Scientist: The surface this nanobody covers on ribosomal protein eL22 combines two tyrosines with a stretch rich in charged residues.

The target sequence is: MAPRVPRGKKLVQNFNIDISDPAGDKIIDPAAFEKFLHDRIKVQGQTGNLGDVVTITRNGTDSIAVATKGPFSKRYLKYLSKKFLKKNKVREYLRVIAVNKNTYKLKYFNISNQEEEAEE

The starting nanobody is: QVQLQESGGGLVQAGGSLRLSCAASGSSGLILTMGWYRQAPGKQRELVAHSAIGGRIEYADSVKGRFTISRDNAKNTVYLQMNSLKPEDTAVYYCNARVLYRTGTTEQYWGQGTQVTVSS

Predicted structure:
Amino acid sequence: MAPRVPRGKKLVQNFNIDISDPAGDKIIDPAAFEKFLHDRIKVQGQTGNLGDVVTITRNGTDSIAVATKGPFSKRYLKYLSKKFLKKNKVREYLRVIAVNKNTYKLKYFNISNQEEEAEE
Amino acid sequence: QVQLQESGGGLVQAGGSLRLSCAASGSSGLILTMGWYRQAPGKQRELVAHSAIGGRIEYADSVKGRFTISRDNAKNTVYLQMNSLKPEDTAVYYCNARVLYRTGTTEQYWGQGTQVTVSS
């Protein structure tokens, strides 16, 4: 169901970051990612103080849900996700891919074979 | 198919040290993690330590401060330095690797195991 903002209601958005592949493979820690987002998302110019405007929920090792009240950029989540991957030194193996208008997925980078190093 | 070969196990007195090695061989994808699990008689296999591509390292609480994992990516080899050994560390130690293939799938591989026995 694609929710619409009713006339006279505040904007509510629900974003999702699918982390199932790298979290399941123990490449990233879902709790660390959740904390990273909590600490880095700015609300009214301030980090670390989300109030009731941004709610971050971790769904096991499968995904991170980000519910927002008011204007919030999906691209901002992409930017922060890339920063997290870089901080954890796995950016070269993972990409942040939009899979629909409200969802990103962390996908493994298209890996060349064990490279020229392998005999074909 | 990745093959894992452990070495370095043996009998040692409490308070002593051992160093385990595990070399990975065979045509394979990208080795995402390498690490060590152990299984004592009558117990389930448990994580001891693992080292992920990107540098992330995790230890079981029971071995923190006594065991050190290191990884030589050029040789596809992981080492476990075990200091201040206790009789409770007695177990079969298994090398483990998680490998990412071009298909985007990951697979897990196990070594044959090496016995570590710590006498009181």

Colleague: Every structure and binding outcome here is computed, not measured. Numbering runs sequentially along each chain, without an antibody scheme.

Scientist: Binder Leu32 in CDR1 rests against target Tyr108, and binder Arg98 in CDR3 against target Asp25. What happens with leucine 32 to isoleucine plus arginine 98 to histidine?

Colleague: Predicted binding gets weaker, so the start remains the parent sequence, the one we build on. The mutant cannot be placed reliably, but shorter, mostly neutral histidine may suit the aspartate less.

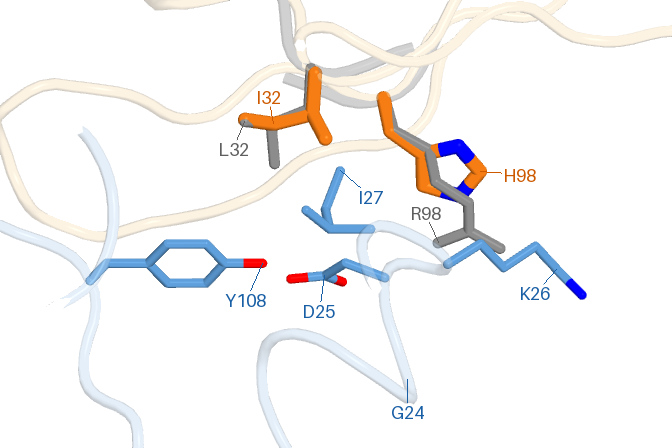
Leucine 32 to isoleucine and arginine 98 to histidine, overlaid on the earlier pose, with old side chains gray, new ones orange and target residues, including Asp25 and Tyr108, blue. Dashes in these pictures mark polar contacts in a single prediction; the description keeps to bonds found in a majority of the models.

Scientist: Binder Leu30 touches target Tyr93, while binder Tyr101 has no consistent partner. Is leucine 30 to isoleucine with tyrosine 101 to leucine likely to hurt?

Colleague: No, it is predicted to help greatly, and this becomes the parent sequence. Ile30 still meets target Tyr93 and Leu101 has no steady contact, so the contacts don't explain the gain, and neither replacement can take sole credit.

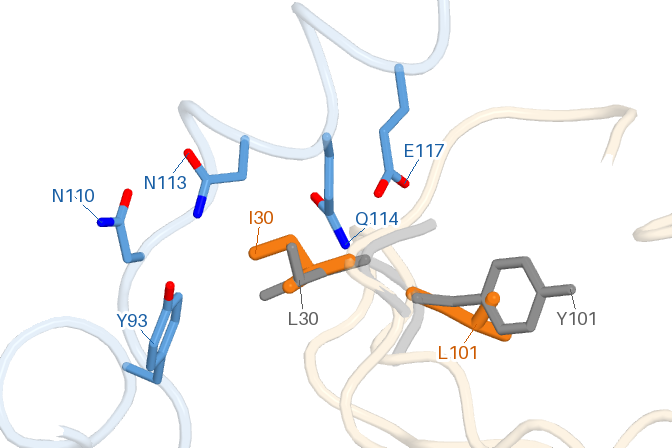
Leucine 30 to isoleucine and tyrosine 101 to leucine, with target Tyr93, Asn110 and Asn113.

Scientist: Binder Thr33 grazes target Asp25, Lys26 and Ile27, and binder Leu100 lies against target Tyr108. Does threonine 33 to tyrosine with leucine 100 to phenylalanine weaken or strengthen binding?

Colleague: It weakens predicted binding. Phe100 adds target Phe109 and Asn110, but binder His50 and Ala52 lose their packing, and binder Thr106 its hydrogen bond to target Asp25. The larger rings may unseat other contacts.

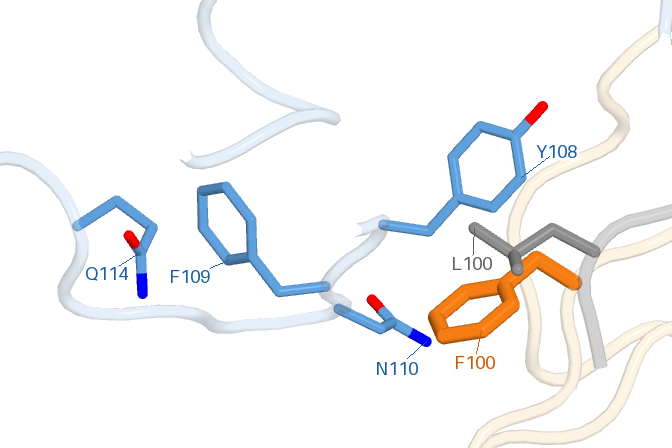
Leucine 100 to phenylalanine, with target Tyr108, Phe109 and Asn110.

Scientist: Binder Arg56 in CDR2 hydrogen-bonds to the target's Lys26 backbone and touches its Ile28 and Asp29. What about arginine 56 to serine with leucine 100 to proline?

Colleague: Computed binding gets much weaker, with no dependable placement. Serine probably cannot reach as far, and proline may distort CDR3.

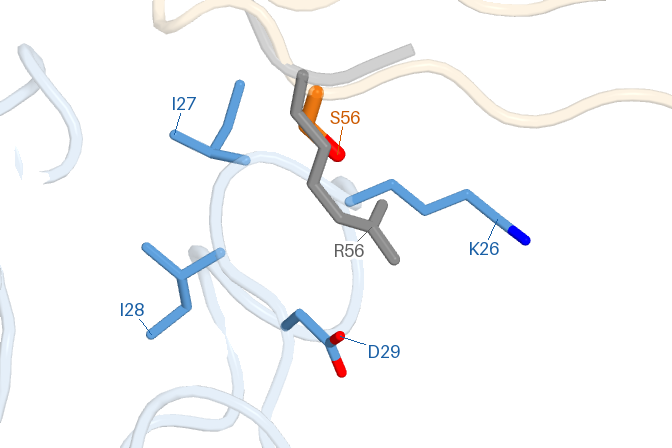
Arginine 56 to serine, with target Lys26, Ile28 and Asp29.

Scientist: Binder Leu32 contacts target Asp25 and Tyr108, and binder Arg98 forms a salt bridge with that aspartate. Would leucine 32 to asparagine with arginine 98 to threonine hurt?

Colleague: Yes, badly, by the prediction. The bound arrangement is uncertain, but removing both a hydrophobic contact and a charge pair is a plausible cause.

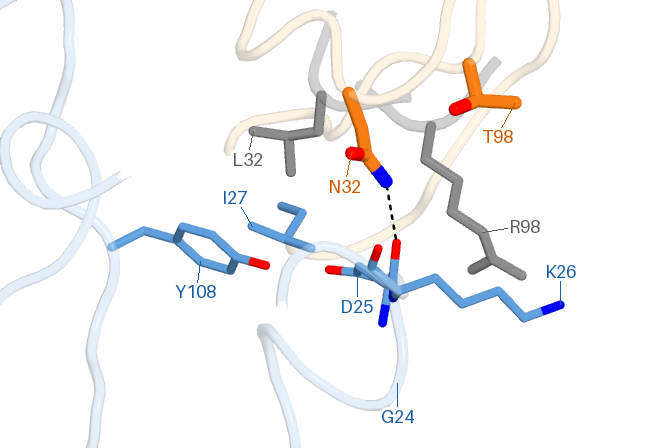
Leucine 32 to asparagine and arginine 98 to threonine, with target Asp25 and Tyr108.

Scientist: Like Thr33, binder Gly54 only brushes the target, in its case at Asn88, Lys89 and Val90. Does threonine 33 to arginine with glycine 54 to threonine weaken or strengthen binding?

Colleague: It weakens modelled binding. The nanobody shifts, gaining a backbone hydrogen bond from Leu101 to target Asn110 but losing its His50 and Ala52 packing and Thr106 hydrogen bond. Both new side chains hardly engage, so their bulk may simply be awkward.

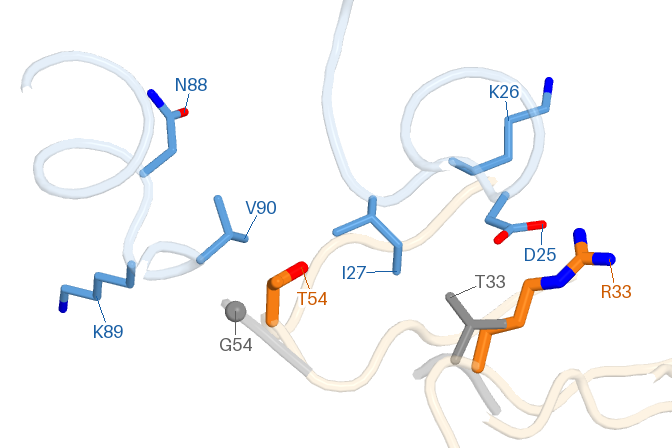
Threonine 33 to arginine and glycine 54 to threonine, with target Asp25, Lys26, Ile27 and Val90.

Scientist: Binder His50 sits against target Lys26, and binder Ala52 against target Ile27. What happens with histidine 50 to tyrosine plus alanine 52 to aspartate?

Colleague: Predicted binding is roughly unchanged, and the parent sequence stays. Both residues keep their partners, suggesting some tolerance here.

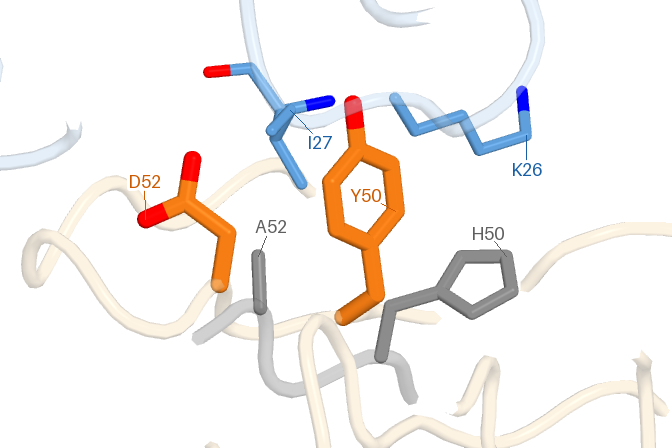
Histidine 50 to tyrosine and alanine 52 to aspartate, with target Lys26 and Ile27.

Scientist: Binder Leu100 leans on target Tyr108, which binder Gly104 only skims. Is leucine 100 to arginine with glycine 104 to tryptophan likely to hurt?

Colleague: Yes, a large loss is predicted. Arg100 keeps target Tyr108 and Trp104 reaches target Phe109 and Asn110, but binder Thr106 leaves the tyrosine. Added charge or bulk may fit poorly.

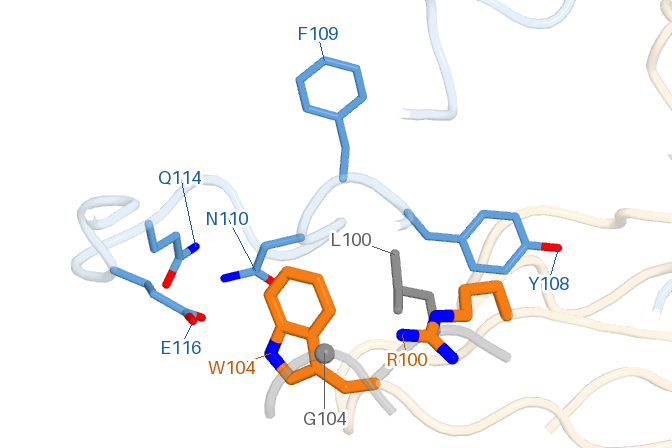
Leucine 100 to arginine and glycine 104 to tryptophan, with target Tyr108, Phe109 and Asn110.

Scientist: Binder Ile53, next to the lightly engaged Gly54, contacts target Tyr93. Does isoleucine 53 to valine with glycine 54 to serine weaken or strengthen binding?

Colleague: It sharply weakens predicted binding, leaving no trustworthy pose. Valine may fall short of the ring, or the loop may need glycine's backbone freedom.

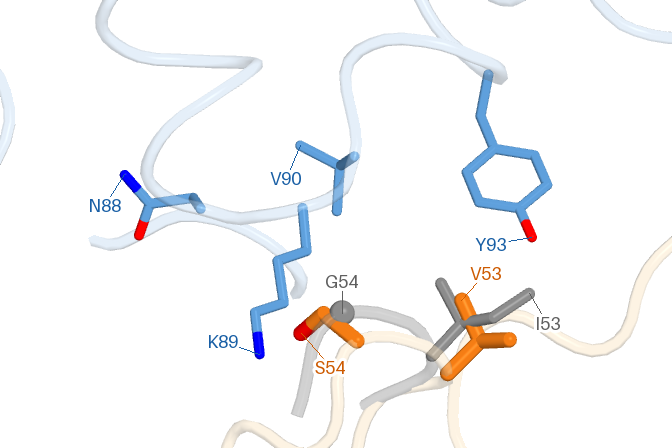
Isoleucine 53 to valine and glycine 54 to serine, overlaid on the earlier pose, with target Val90 and Tyr93.

Scientist: Binder Gly104 scarcely meets target Tyr108. What happens with glycine 104 to aspartate?

Colleague: Predicted binding improves, and this becomes the parent sequence. Asp104 touches target Phe109 and hydrogen-bonds to the target's Asn110 backbone and Asn113, probably anchoring CDR3. As the pose shifts, binder Leu32 gains target Tyr93, binder Thr33 gains target Ile27, and binder Glu58 forms a salt bridge with target Lys26, though binder Thr106 leaves target Asp25.

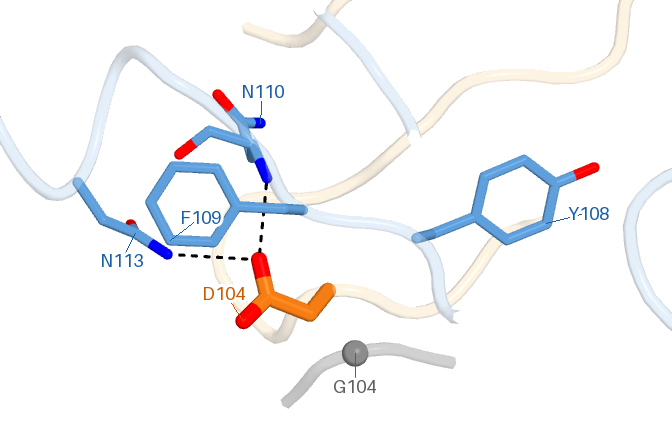
Glycine 104 to aspartate, with target Phe109, Asn110 and Asn113.

Scientist: Binder Gly54 still skims target Asn88 through Val90. Would glycine 54 to phenylalanine hurt?

Colleague: Yes, the computed loss is large. Phe54 meets target Ile27 and Val90, while binder Thr33 and Ala52 lose that isoleucine. The ring seems to displace existing packing.

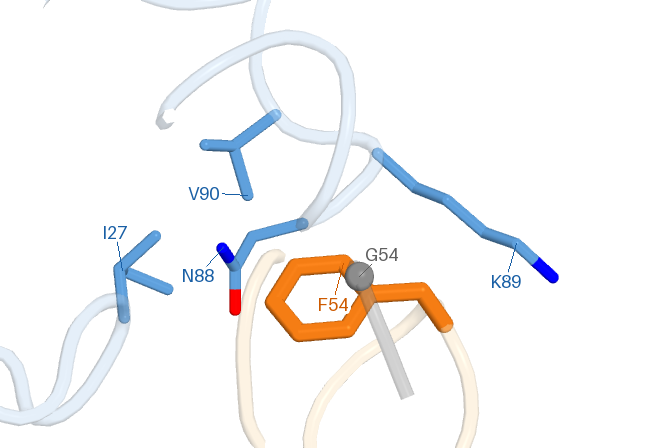
Glycine 54 to phenylalanine, with target Ile27 and Val90.

Scientist: Binder Leu32 now spans target Tyr93 and Tyr108. Binder Leu100 touches target Tyr108 and Asn110, its backbone hydrogen-bonding to the latter. Does leucine 32 to glycine with leucine 100 to valine weaken or strengthen binding?

Colleague: It greatly weakens modelled binding. Gly32 loses both tyrosines, Val100 keeps only target Tyr108, and the nanobody moves, breaking its Glu58 and Arg98 salt bridges. The leucines probably help seat the whole interface.

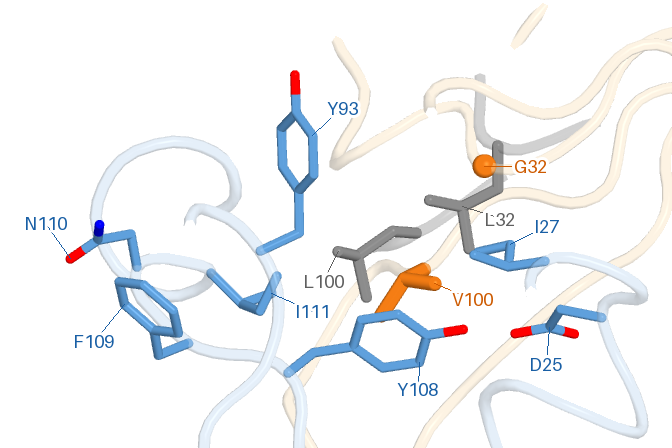
Leucine 32 to glycine and leucine 100 to valine, with target Tyr93, Tyr108 and Asn110.

Scientist: Binder Arg102 touches target Asn113 and Glu116, its backbone hydrogen-bonding to the former. What happens with arginine 102 to tyrosine plus leucine 100 to phenylalanine?

Colleague: Predicted binding gets much weaker. Phe100 covers target Tyr108 through Asn110, but Tyr102 hardly engages, and both positions lose their backbone hydrogen bonds. The rings may pull CDR3 out of alignment.

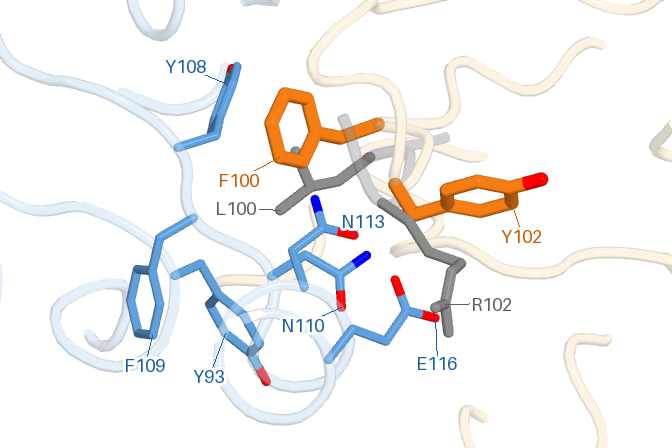
Leucine 100 to phenylalanine and arginine 102 to tyrosine, with target Tyr108, Asn110, Asn113 and Glu116.

Scientist: Binder Leu32 contacts both target tyrosines, and binder Asp104 bonds to target Asn110 and Asn113. Is leucine 32 to asparagine with aspartate 104 to serine likely to hurt?

Colleague: Yes, severely, in the prediction, and no reliable pose emerges. Asparagine probably suits the aromatic patch poorly, and serine may be too short to keep both bonds.

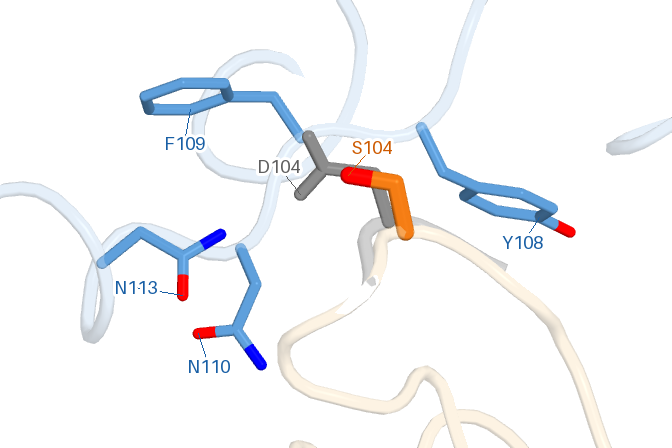
Aspartate 104 to serine, overlaid on the earlier pose, with target Asn110 and Asn113.

Scientist: Binder Ile30 touches target Tyr93 and Asn110. Does isoleucine 30 to threonine with aspartate 104 to glycine weaken or strengthen binding?

Colleague: It weakens predicted binding. Thr30 keeps only target Tyr93, Gly104 loses the hydrogen bonds, and binder Glu58 loses its salt bridge. That fits undoing the aspartate's benefit, though threonine may contribute.

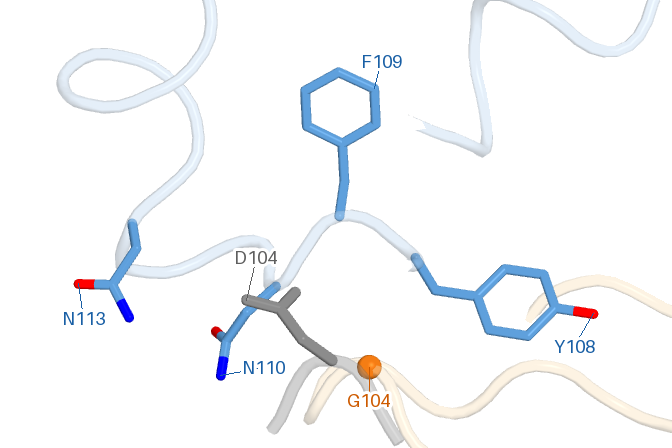
Aspartate 104 to glycine, with target Phe109, Asn110 and Asn113.

Scientist: Binder Arg102 lies against target Asn113 and Glu116. What happens with arginine 102 to proline?

Colleague: Computed binding is about the same, so the parent sequence stays. Pro102 merely brushes target Asn110, which suggests the arginine's contacts are dispensable.

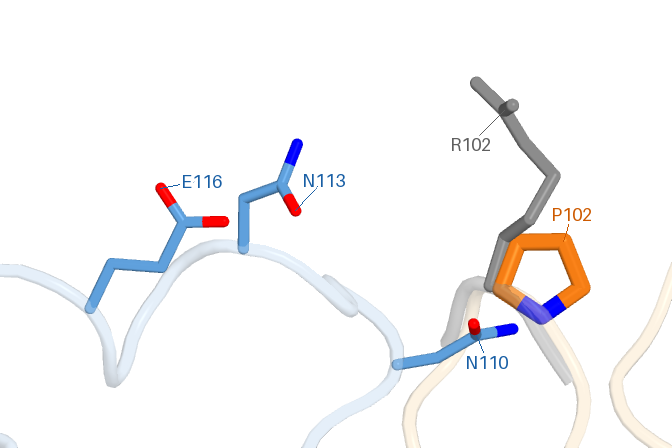
Arginine 102 to proline, with target Asn110, Asn113 and Glu116.

Scientist: Binder Asp104 engages target Phe109, Asn110 and Asn113. Would aspartate 104 to asparagine hurt?

Colleague: No, binding is expected to stay about level, and the parent sequence keeps aspartate. Asn104 retains both hydrogen bonds and adds target Tyr108, so shape and hydrogen bonding probably matter more than charge.

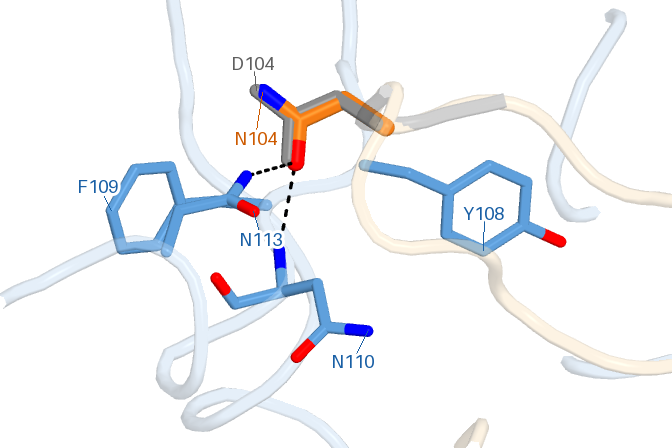
Aspartate 104 to asparagine, with target Tyr108, Phe109, Asn110 and Asn113.

Scientist: Binder Leu100 rests on target Tyr108 and Asn110. Does leucine 100 to serine weaken or strengthen binding?

Colleague: It greatly weakens predicted binding. Ser100 only grazes the surface, and binder Asp104 loses its hold on target Phe109 and Asn110. Leucine's packing apparently supports the rest of the loop.

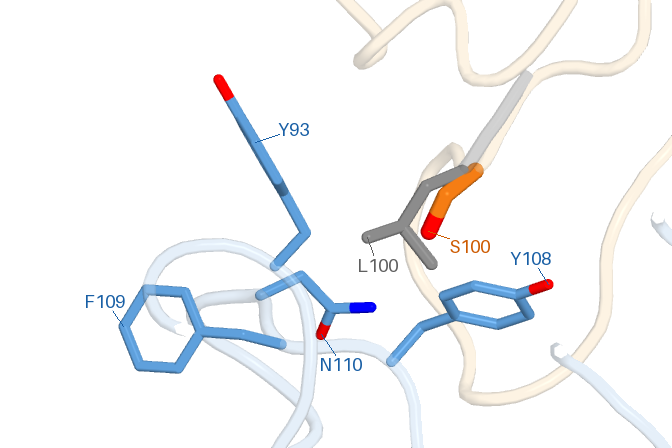
Leucine 100 to serine, with target Tyr108, Phe109 and Asn110.

Scientist: Which design comes out best overall?

Colleague: The one carrying leucine 30 to isoleucine, tyrosine 101 to leucine and glycine 104 to aspartate. It is predicted to bind far better than the start, with a confidently modelled interface.

Its sequence is: QVQLQESGGGLVQAGGSLRLSCAASGSSGIILTMGWYRQAPGKQRELVAHSAIGGRIEYADSVKGRFTISRDNAKNTVYLQMNSLKPEDTAVYYCNARVLLRTDTTEQYWGQGTQVTVSS

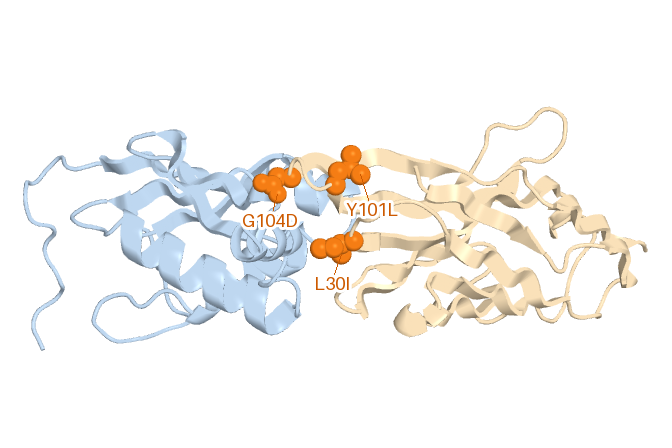
The final complex, with the target pale blue, the binder pale orange and side chains that differ from the start as orange spheres.

Scientist: What does this target want from a binder?

Colleague: The predictions favor aliphatic side chains against target Tyr93 and Tyr108, supplied by binder Ile30, Leu32, Ile53 and Leu100, though only Leu100 is tested alone. At binder position 104, they favor aspartate or asparagine, bonding to target Asn110 and Asn113. The preferred design also pairs binder Arg98 with target Asp25, and binder Arg56 and Glu58 with target Lys26, although their individual contributions are unresolved.

Binder positions 50, 52 and 102 appear to tolerate some change. The predictions argue against replacing the binder's Gly54, making its position 32 small or polar, or giving up its Leu100. They also caution against bulky replacements that gain a local contact while costing others elsewhere.